Target, a thioesterase domain-containing protein from Gammaproteobacteria: MNSEQKEKSPLFIWPVRVYYEDTDCGGVVYHTSYIRFMERARSEQVISLGFGQAAWSNMKIGFAVSALQIDYLQPAKLYDQLQVETQLLKIARASVVYEQVIRQAREAQCVYCQATIKVVCVGVHDFKPCAIPYDLRTALLSFNHREGENKRGR

Starting minibinder: SPAPAEFQPGSRLRLEIRDGELRMTLEKDGNVVTLTMEIDPADLFFHDDPYEIIYDAFDRLIRLMARQ

All structures and effects on binding here are informed guesses from computer modelling, and none was measured.

The first mutant changed the binder's Tyr51 to His, at a second-helix position that rested against target Glu39. Predicted affinity stayed about level, so the starting design remained the current lead. Histidine found no lasting partner, suggesting that the Glu39 contact had contributed little.

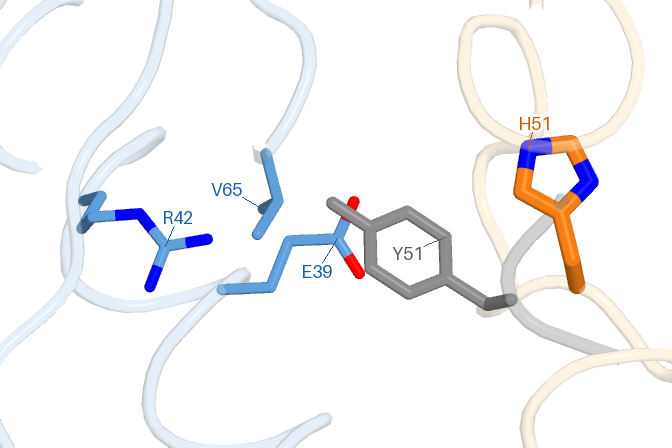
Tyr51 to His near target Glu39, Arg42 and Val65, with the old side chain in gray, the new one in orange and target residues in blue. Each close-up shows one of several predicted models, with close polar atoms joined by dashes; a bond that most other predictions lack is treated as absent in the text.

Pro4 to Asn, Glu6 to Thr and Leu44 to Met came together. Of these binder residues, only Glu6, in the opening loop, even grazed the target, at His31. The ranking hardly moved. Thr6 still grazed His31, Met44 brushed target Val65, and binder Leu13 gained packing on target Ile70, apparently to little effect.

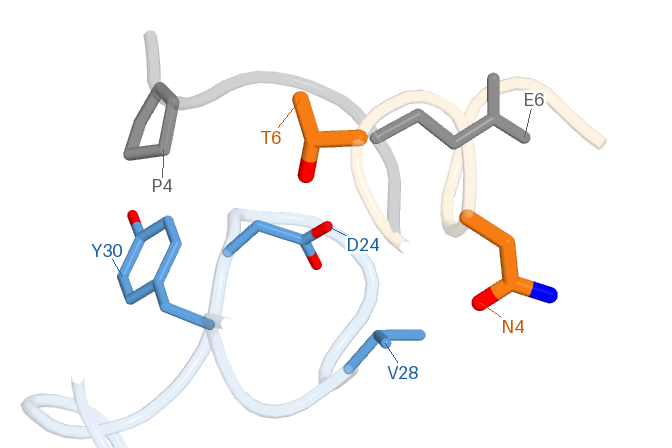
Glu6 to Thr and Pro4 to Asn, with target Asp24, Val28 and Tyr30.

Next came Arg14 to Ile, Asn31 to Lys and Ala57 to Gly. Arg14, on the binder's first strand, had hydrogen-bonded to target Gln69 and packed against it; the other two had no stable contact. The predicted effect was positive, and this became the current lead. Ile14 kept the packing without the hydrogen bond. Binder Leu13, Pro41 and Tyr51 gained target Ile70, Phe127 and Arg36, respectively, while Tyr51 left Glu39 and binder Phe58 left target Thr32. Isoleucine's preference for strands may have helped, though no replacement was tested alone.

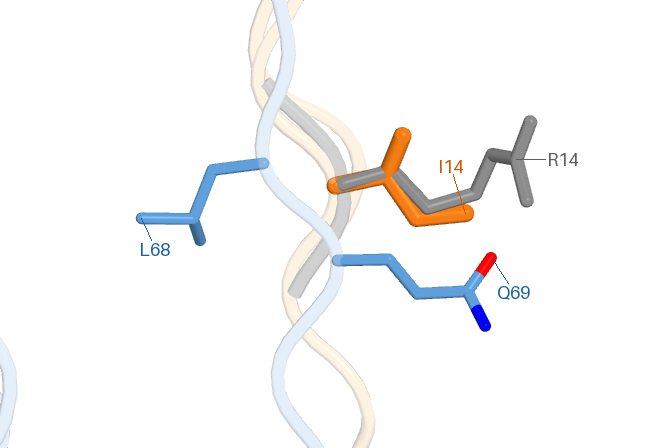
Arg14 to Ile beside target Leu68 and Gln69.

Pro50 to Phe altered a second-helix residue with no regular target partner. Predicted affinity increased, and the replacement was carried forward. Phe50 lightly touched target Val65, and binder His47 settled against target Glu39. So faint a ring contact may not explain the gain; removing proline might also have let the helix sit better.

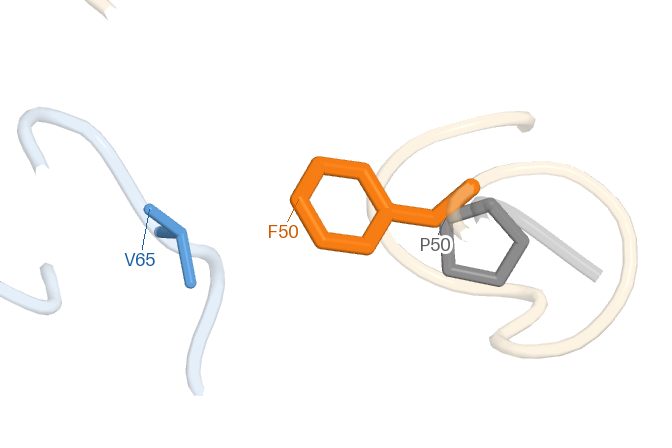
Pro50 to Phe near target Val65.

The following mutant combined Leu15 to Gln, Glu16 to Gln and Tyr55 to Arg. In the first strand, Leu15 had packed on target Leu68 and paired with its backbone, while Glu16 skimmed target Ser66; helical Tyr55 lay against target Tyr30. It ranked lower and was dropped. Gln15 preserved both Leu68 interactions, but Arg55 only brushed target Tyr30 and Thr32, and binder Ile17 lost its Ser66 packing. A polar amide beside leucine and the missing aromatic ring were both plausible costs.

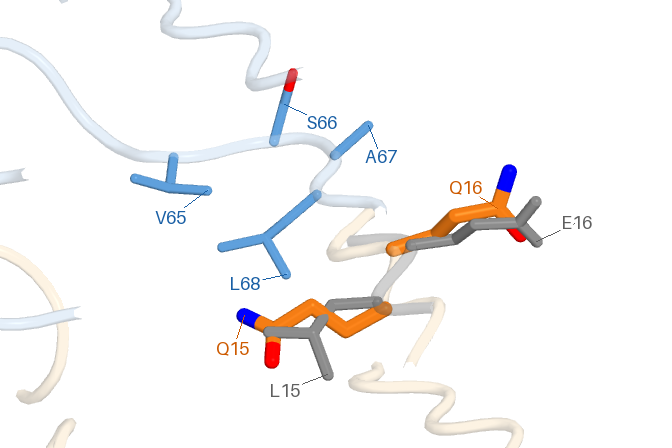
Leu15 to Gln and Glu16 to Gln along target Val65 to Leu68.

Ser11 to Pro, Leu15 to Ile and Phe50 to Ile involved residues that paired with target Tyr72, sat on Leu68 and grazed Val65, respectively. Predicted affinity decreased. The backbone bonds survived, but Ile50 did not reach Val65, and binder Phe7 slipped from target His31, Tyr34 and Tyr72. Proline may have distorted the strand's entrance, although either isoleucine could share the blame.

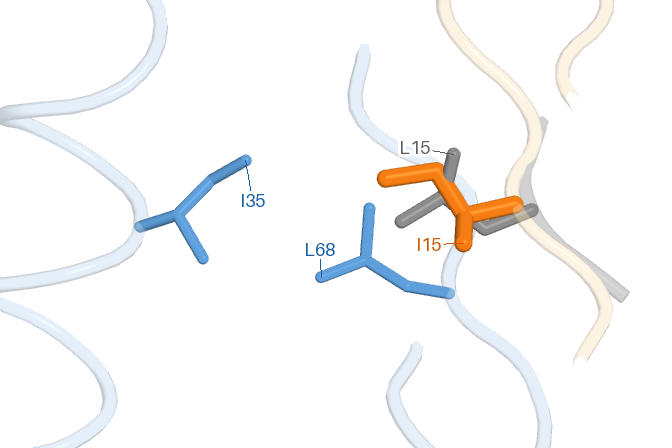
Leu15 to Ile with target Ile35 and Leu68.

Another mutant carried Leu13 to Tyr, Leu15 to Lys and Phe45 to Leu. The strand leucines had packed on target Ile70 and Leu68, and Phe45, in the first helix, on target Gly62, Val124 and Phe127. The predicted effect was strongly negative. Tyr13 spread onto target Ile35 and Leu68. Lys15 hydrogen-bonded to the target's Val65 backbone but stopped packing on Leu68, Leu45 exchanged Val124 for target Ala64 and Val122, and binder Phe7 again lost contacts. Putting bulk and charge into a greasy patch probably outweighed the new interactions.

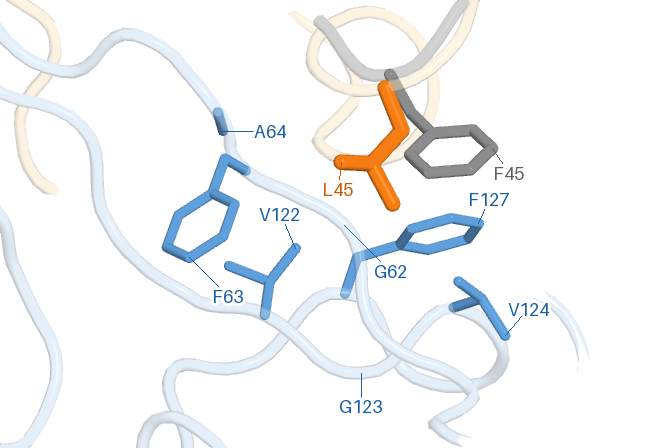
Phe45 to Leu among target residues including Gly62, Ala64, Val122, Val124 and Phe127.

Ala42 to Asn changed a first-helix residue lying on target Phe127. The predicted effect was neutral. Asparagine kept that contact, so the site seemed to have room for a small polar group.

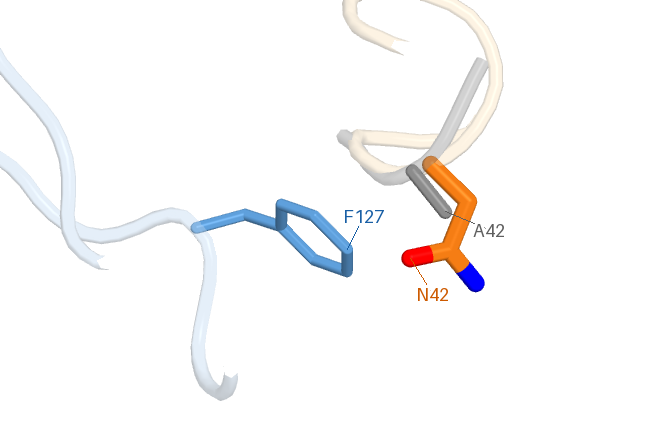
Ala42 to Asn beside target Phe127.

Phe7 to Trp enlarged a loop residue nestled among target Val28, His31, Tyr34, Tyr72, Gln74 and Pro75. This mutant ranked alongside the current lead. Tryptophan held no stable contact, but binder Ala5 reached Val28, and binder Gln8 traded its His31 hydrogen bond for one to the target's Val29 backbone and packed on Tyr72. The rearranged loop may have compensated.

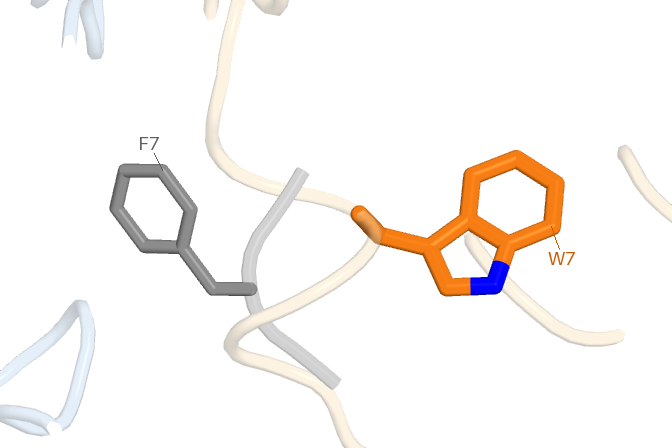
Phe7 to Trp, with the old binder laid onto the new pose and no target residue near enough to draw.

Phe7 to Tyr added a hydroxyl to the ring in that same pocket. Predicted affinity was essentially unchanged. Tyrosine retained the packing and hydrogen-bonded to the backbone of target Leu73, Gln74 and Tyr112. Those bonds perhaps only repaid the cost of taking the hydroxyl out of water.

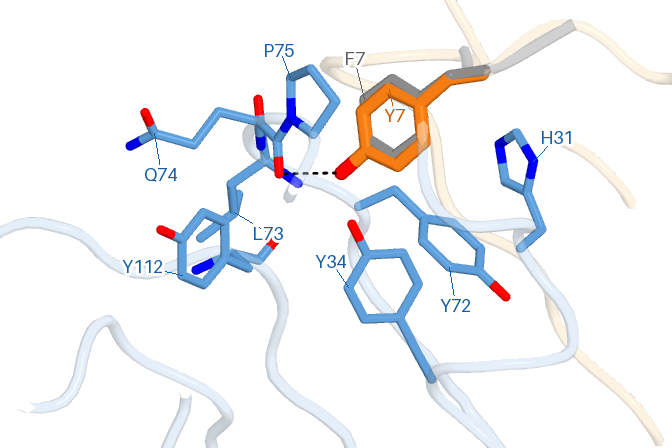
Phe7 to Tyr amid target His31, Tyr34, Tyr72 to Pro75 and Tyr112.

Pro4 to Lys affected a loop position with no persistent target contact. The ranking held steady. Lysine found no partner either, consistent with an exposed, tolerant site.

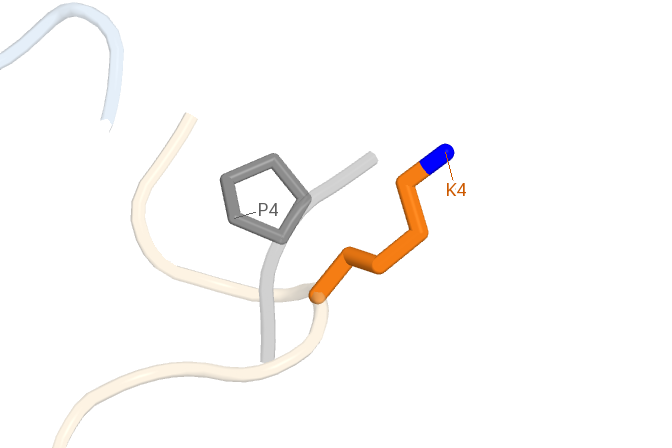
Pro4 to Lys, with the old binder laid onto the new pose and no target residue within drawing range.

Glu6 to Ala, Phe7 to Ser and Phe58 to Arg were then combined. Glu6 had skimmed target His31, Phe7 had filled the neighbouring pocket, and Phe58 had leaned on His31 from the second helix. Predicted affinity fell sharply. The binder could no longer be placed reliably, so its contacts were unknown. Losing both aromatic rings around His31 was a likely cause.

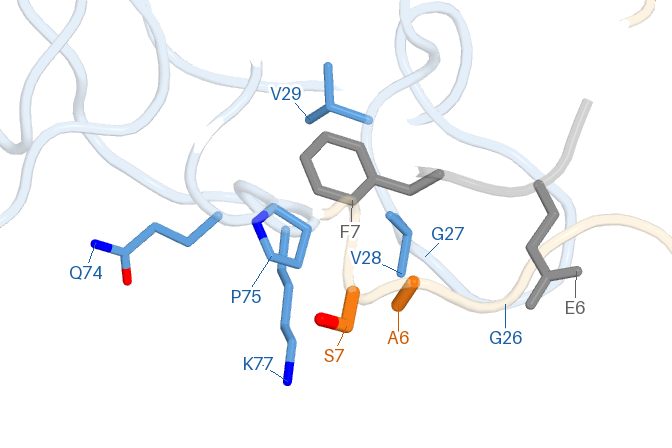
Phe7 to Ser and Glu6 to Ala, laid onto the earlier design's pose near target residues including Val28, Gln74 and Pro75.

Leu44 to Ala, His47 to Leu and Tyr51 to Leu lay in the binder's helices. Leu44 had grazed target Ala64, His47 had touched Glu39, and Tyr51 had covered Ile35 and Arg36. The mutant ranked higher and became the current lead. Leu47 now packed on Arg36 as well as Glu39, and Leu51 added target Thr32. Binder Asp48 formed a salt bridge with Arg36, binder Ile54 reached Ile35, and binder Phe45 exchanged target Val124 for Phe63. The leucines may have seated the second helix more snugly against the target's helix, but their roles were not separated from that of Ala44.

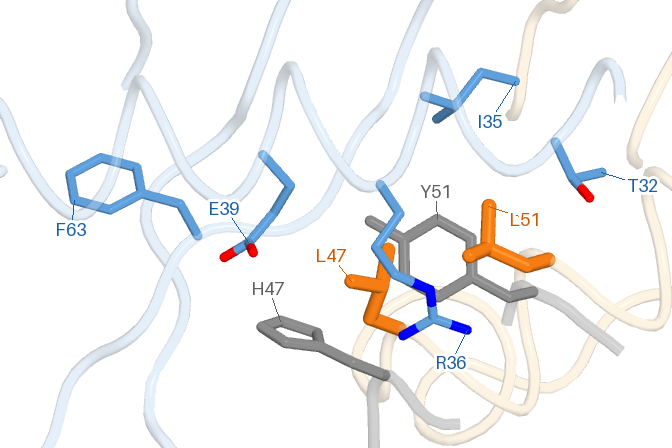
Tyr51 to Leu and His47 to Leu against target Thr32, Ile35, Arg36, Glu39 and Phe63.

Phe46 to Tyr modified the loop between the binder's helices, where the ring met target Phe127. There was no appreciable predicted effect. Tyrosine packed there too, and its hydroxyl apparently added nothing.

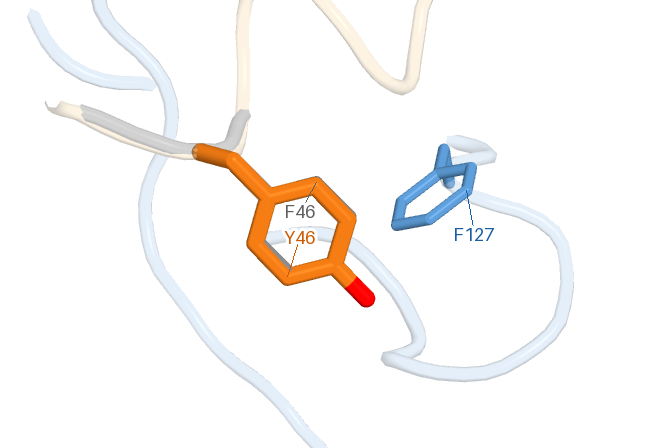
Phe46 to Tyr beside target Phe127.

Ala3 to Arg, Ala5 to Ser and Gln8 to Met all fell in the opening loop. Ala3 had been free, while Ala5 and Gln8 just brushed target His31 and Tyr72, respectively. The mutant ranked about even with the current lead, which was retained. Arg3 formed a salt bridge and Ser5 a hydrogen bond with target Asp24, and Met8 packed on target His31, Tyr34, Tyr72 and Pro75, though binder Leu13 lost Tyr72. Ordering a flexible end may have cost as much as these contacts returned.

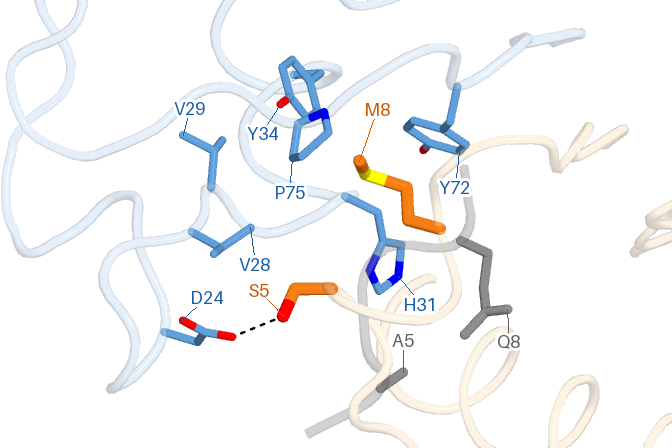
Gln8 to Met and Ala5 to Ser with target residues including Asp24, His31, Tyr34 and Tyr72.

Gly10 to Gln, Ile17 to Ala and Phe50 to Ile formed another mutant. At opposite ends of the first strand, Gly10 had paired with target Tyr72, and Ile17 had paired with and packed on Ser66; Phe50 by now rested on Val65. It ranked far lower. The binder shifted, keeping those backbone bonds but losing the Ser66 and Val65 packing, as well as part of Phe7's pocket. Gln10 touched target Leu73. Smaller hydrophobic residues and the loss of glycine's flexibility could each have hurt.

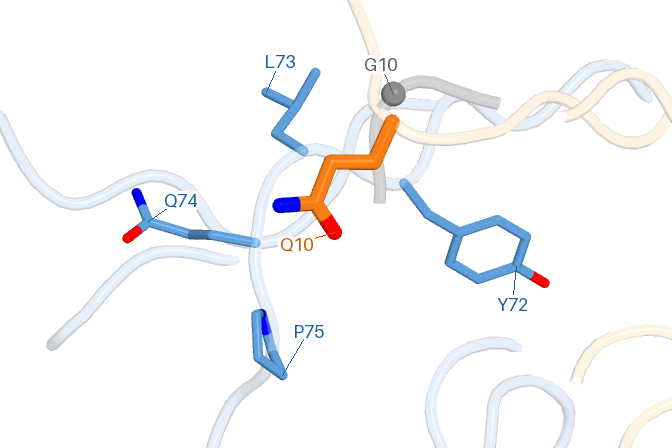
Gly10 to Gln beside target Tyr72 to Pro75.

Gly10 to Phe, Arg12 to Met and Ile54 to Thr changed the residue paired with target Tyr72, the salt-bridge partner of target Asp71, and a helix residue covering target Thr32 and Ile35. Predicted affinity decreased steeply. No trustworthy placement emerged. Crowding at position 10, the missing charge and a more polar helix face were all possible reasons.

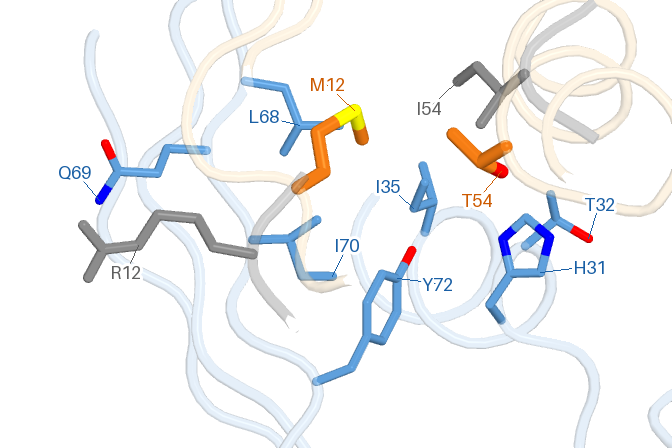
Arg12 to Met and Ile54 to Thr, laid onto the earlier design's pose near target residues including Thr32, Ile35 and Gln69.

The best design carried Arg14 to Ile, Asn31 to Lys, Leu44 to Ala, His47 to Leu, Pro50 to Phe, Tyr51 to Leu and Ala57 to Gly. It ranked far higher than the start, with a confidently predicted interface.

Final sequence: SPAPAEFQPGSRLILEIRDGELRMTLEKDGKVVTLTMEIDPADAFFLDDFLEIIYDGFDRLIRLMARQ

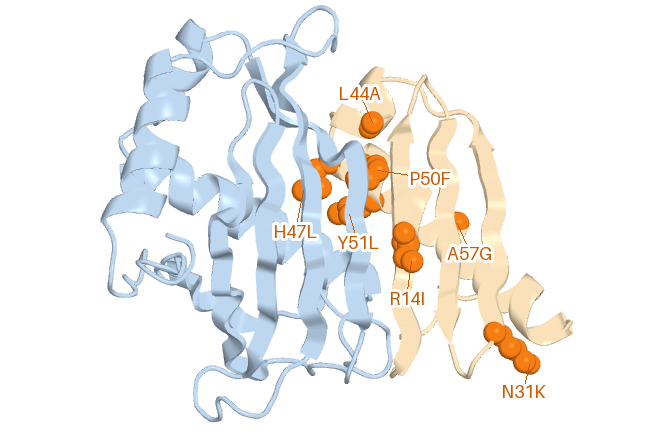
The final complex, with the target in pale blue, the binder in pale orange and side chains differing from the start as orange spheres.

Overall, the predictions favored a binder strand, residues 10 to 17, paired with target Ser66, Leu68, Ile70 and Tyr72. It did best with Gly10, Arg12 opposite target Asp71, and aliphatic residues at 13, 14, 15 and 17. On the second helix, they favored Leu47, Leu51 and Ile54 against the target helix spanning Thr32 to Glu39, Asp48 beside target Arg36, and Phe50 over target Val65. Aromatic rings suited binder positions 45 and 46 near target Phe127, 55 near Tyr30, and 7 and 58 near His31. Extra polar contacts from the opening loop brought no predicted gain. The replacements to avoid, though seen only in combination, were polar residues at 15 or 54, proline at 11, larger residues at 10 or 13, isoleucine at 50, and the joint removal of the rings at 7 and 58.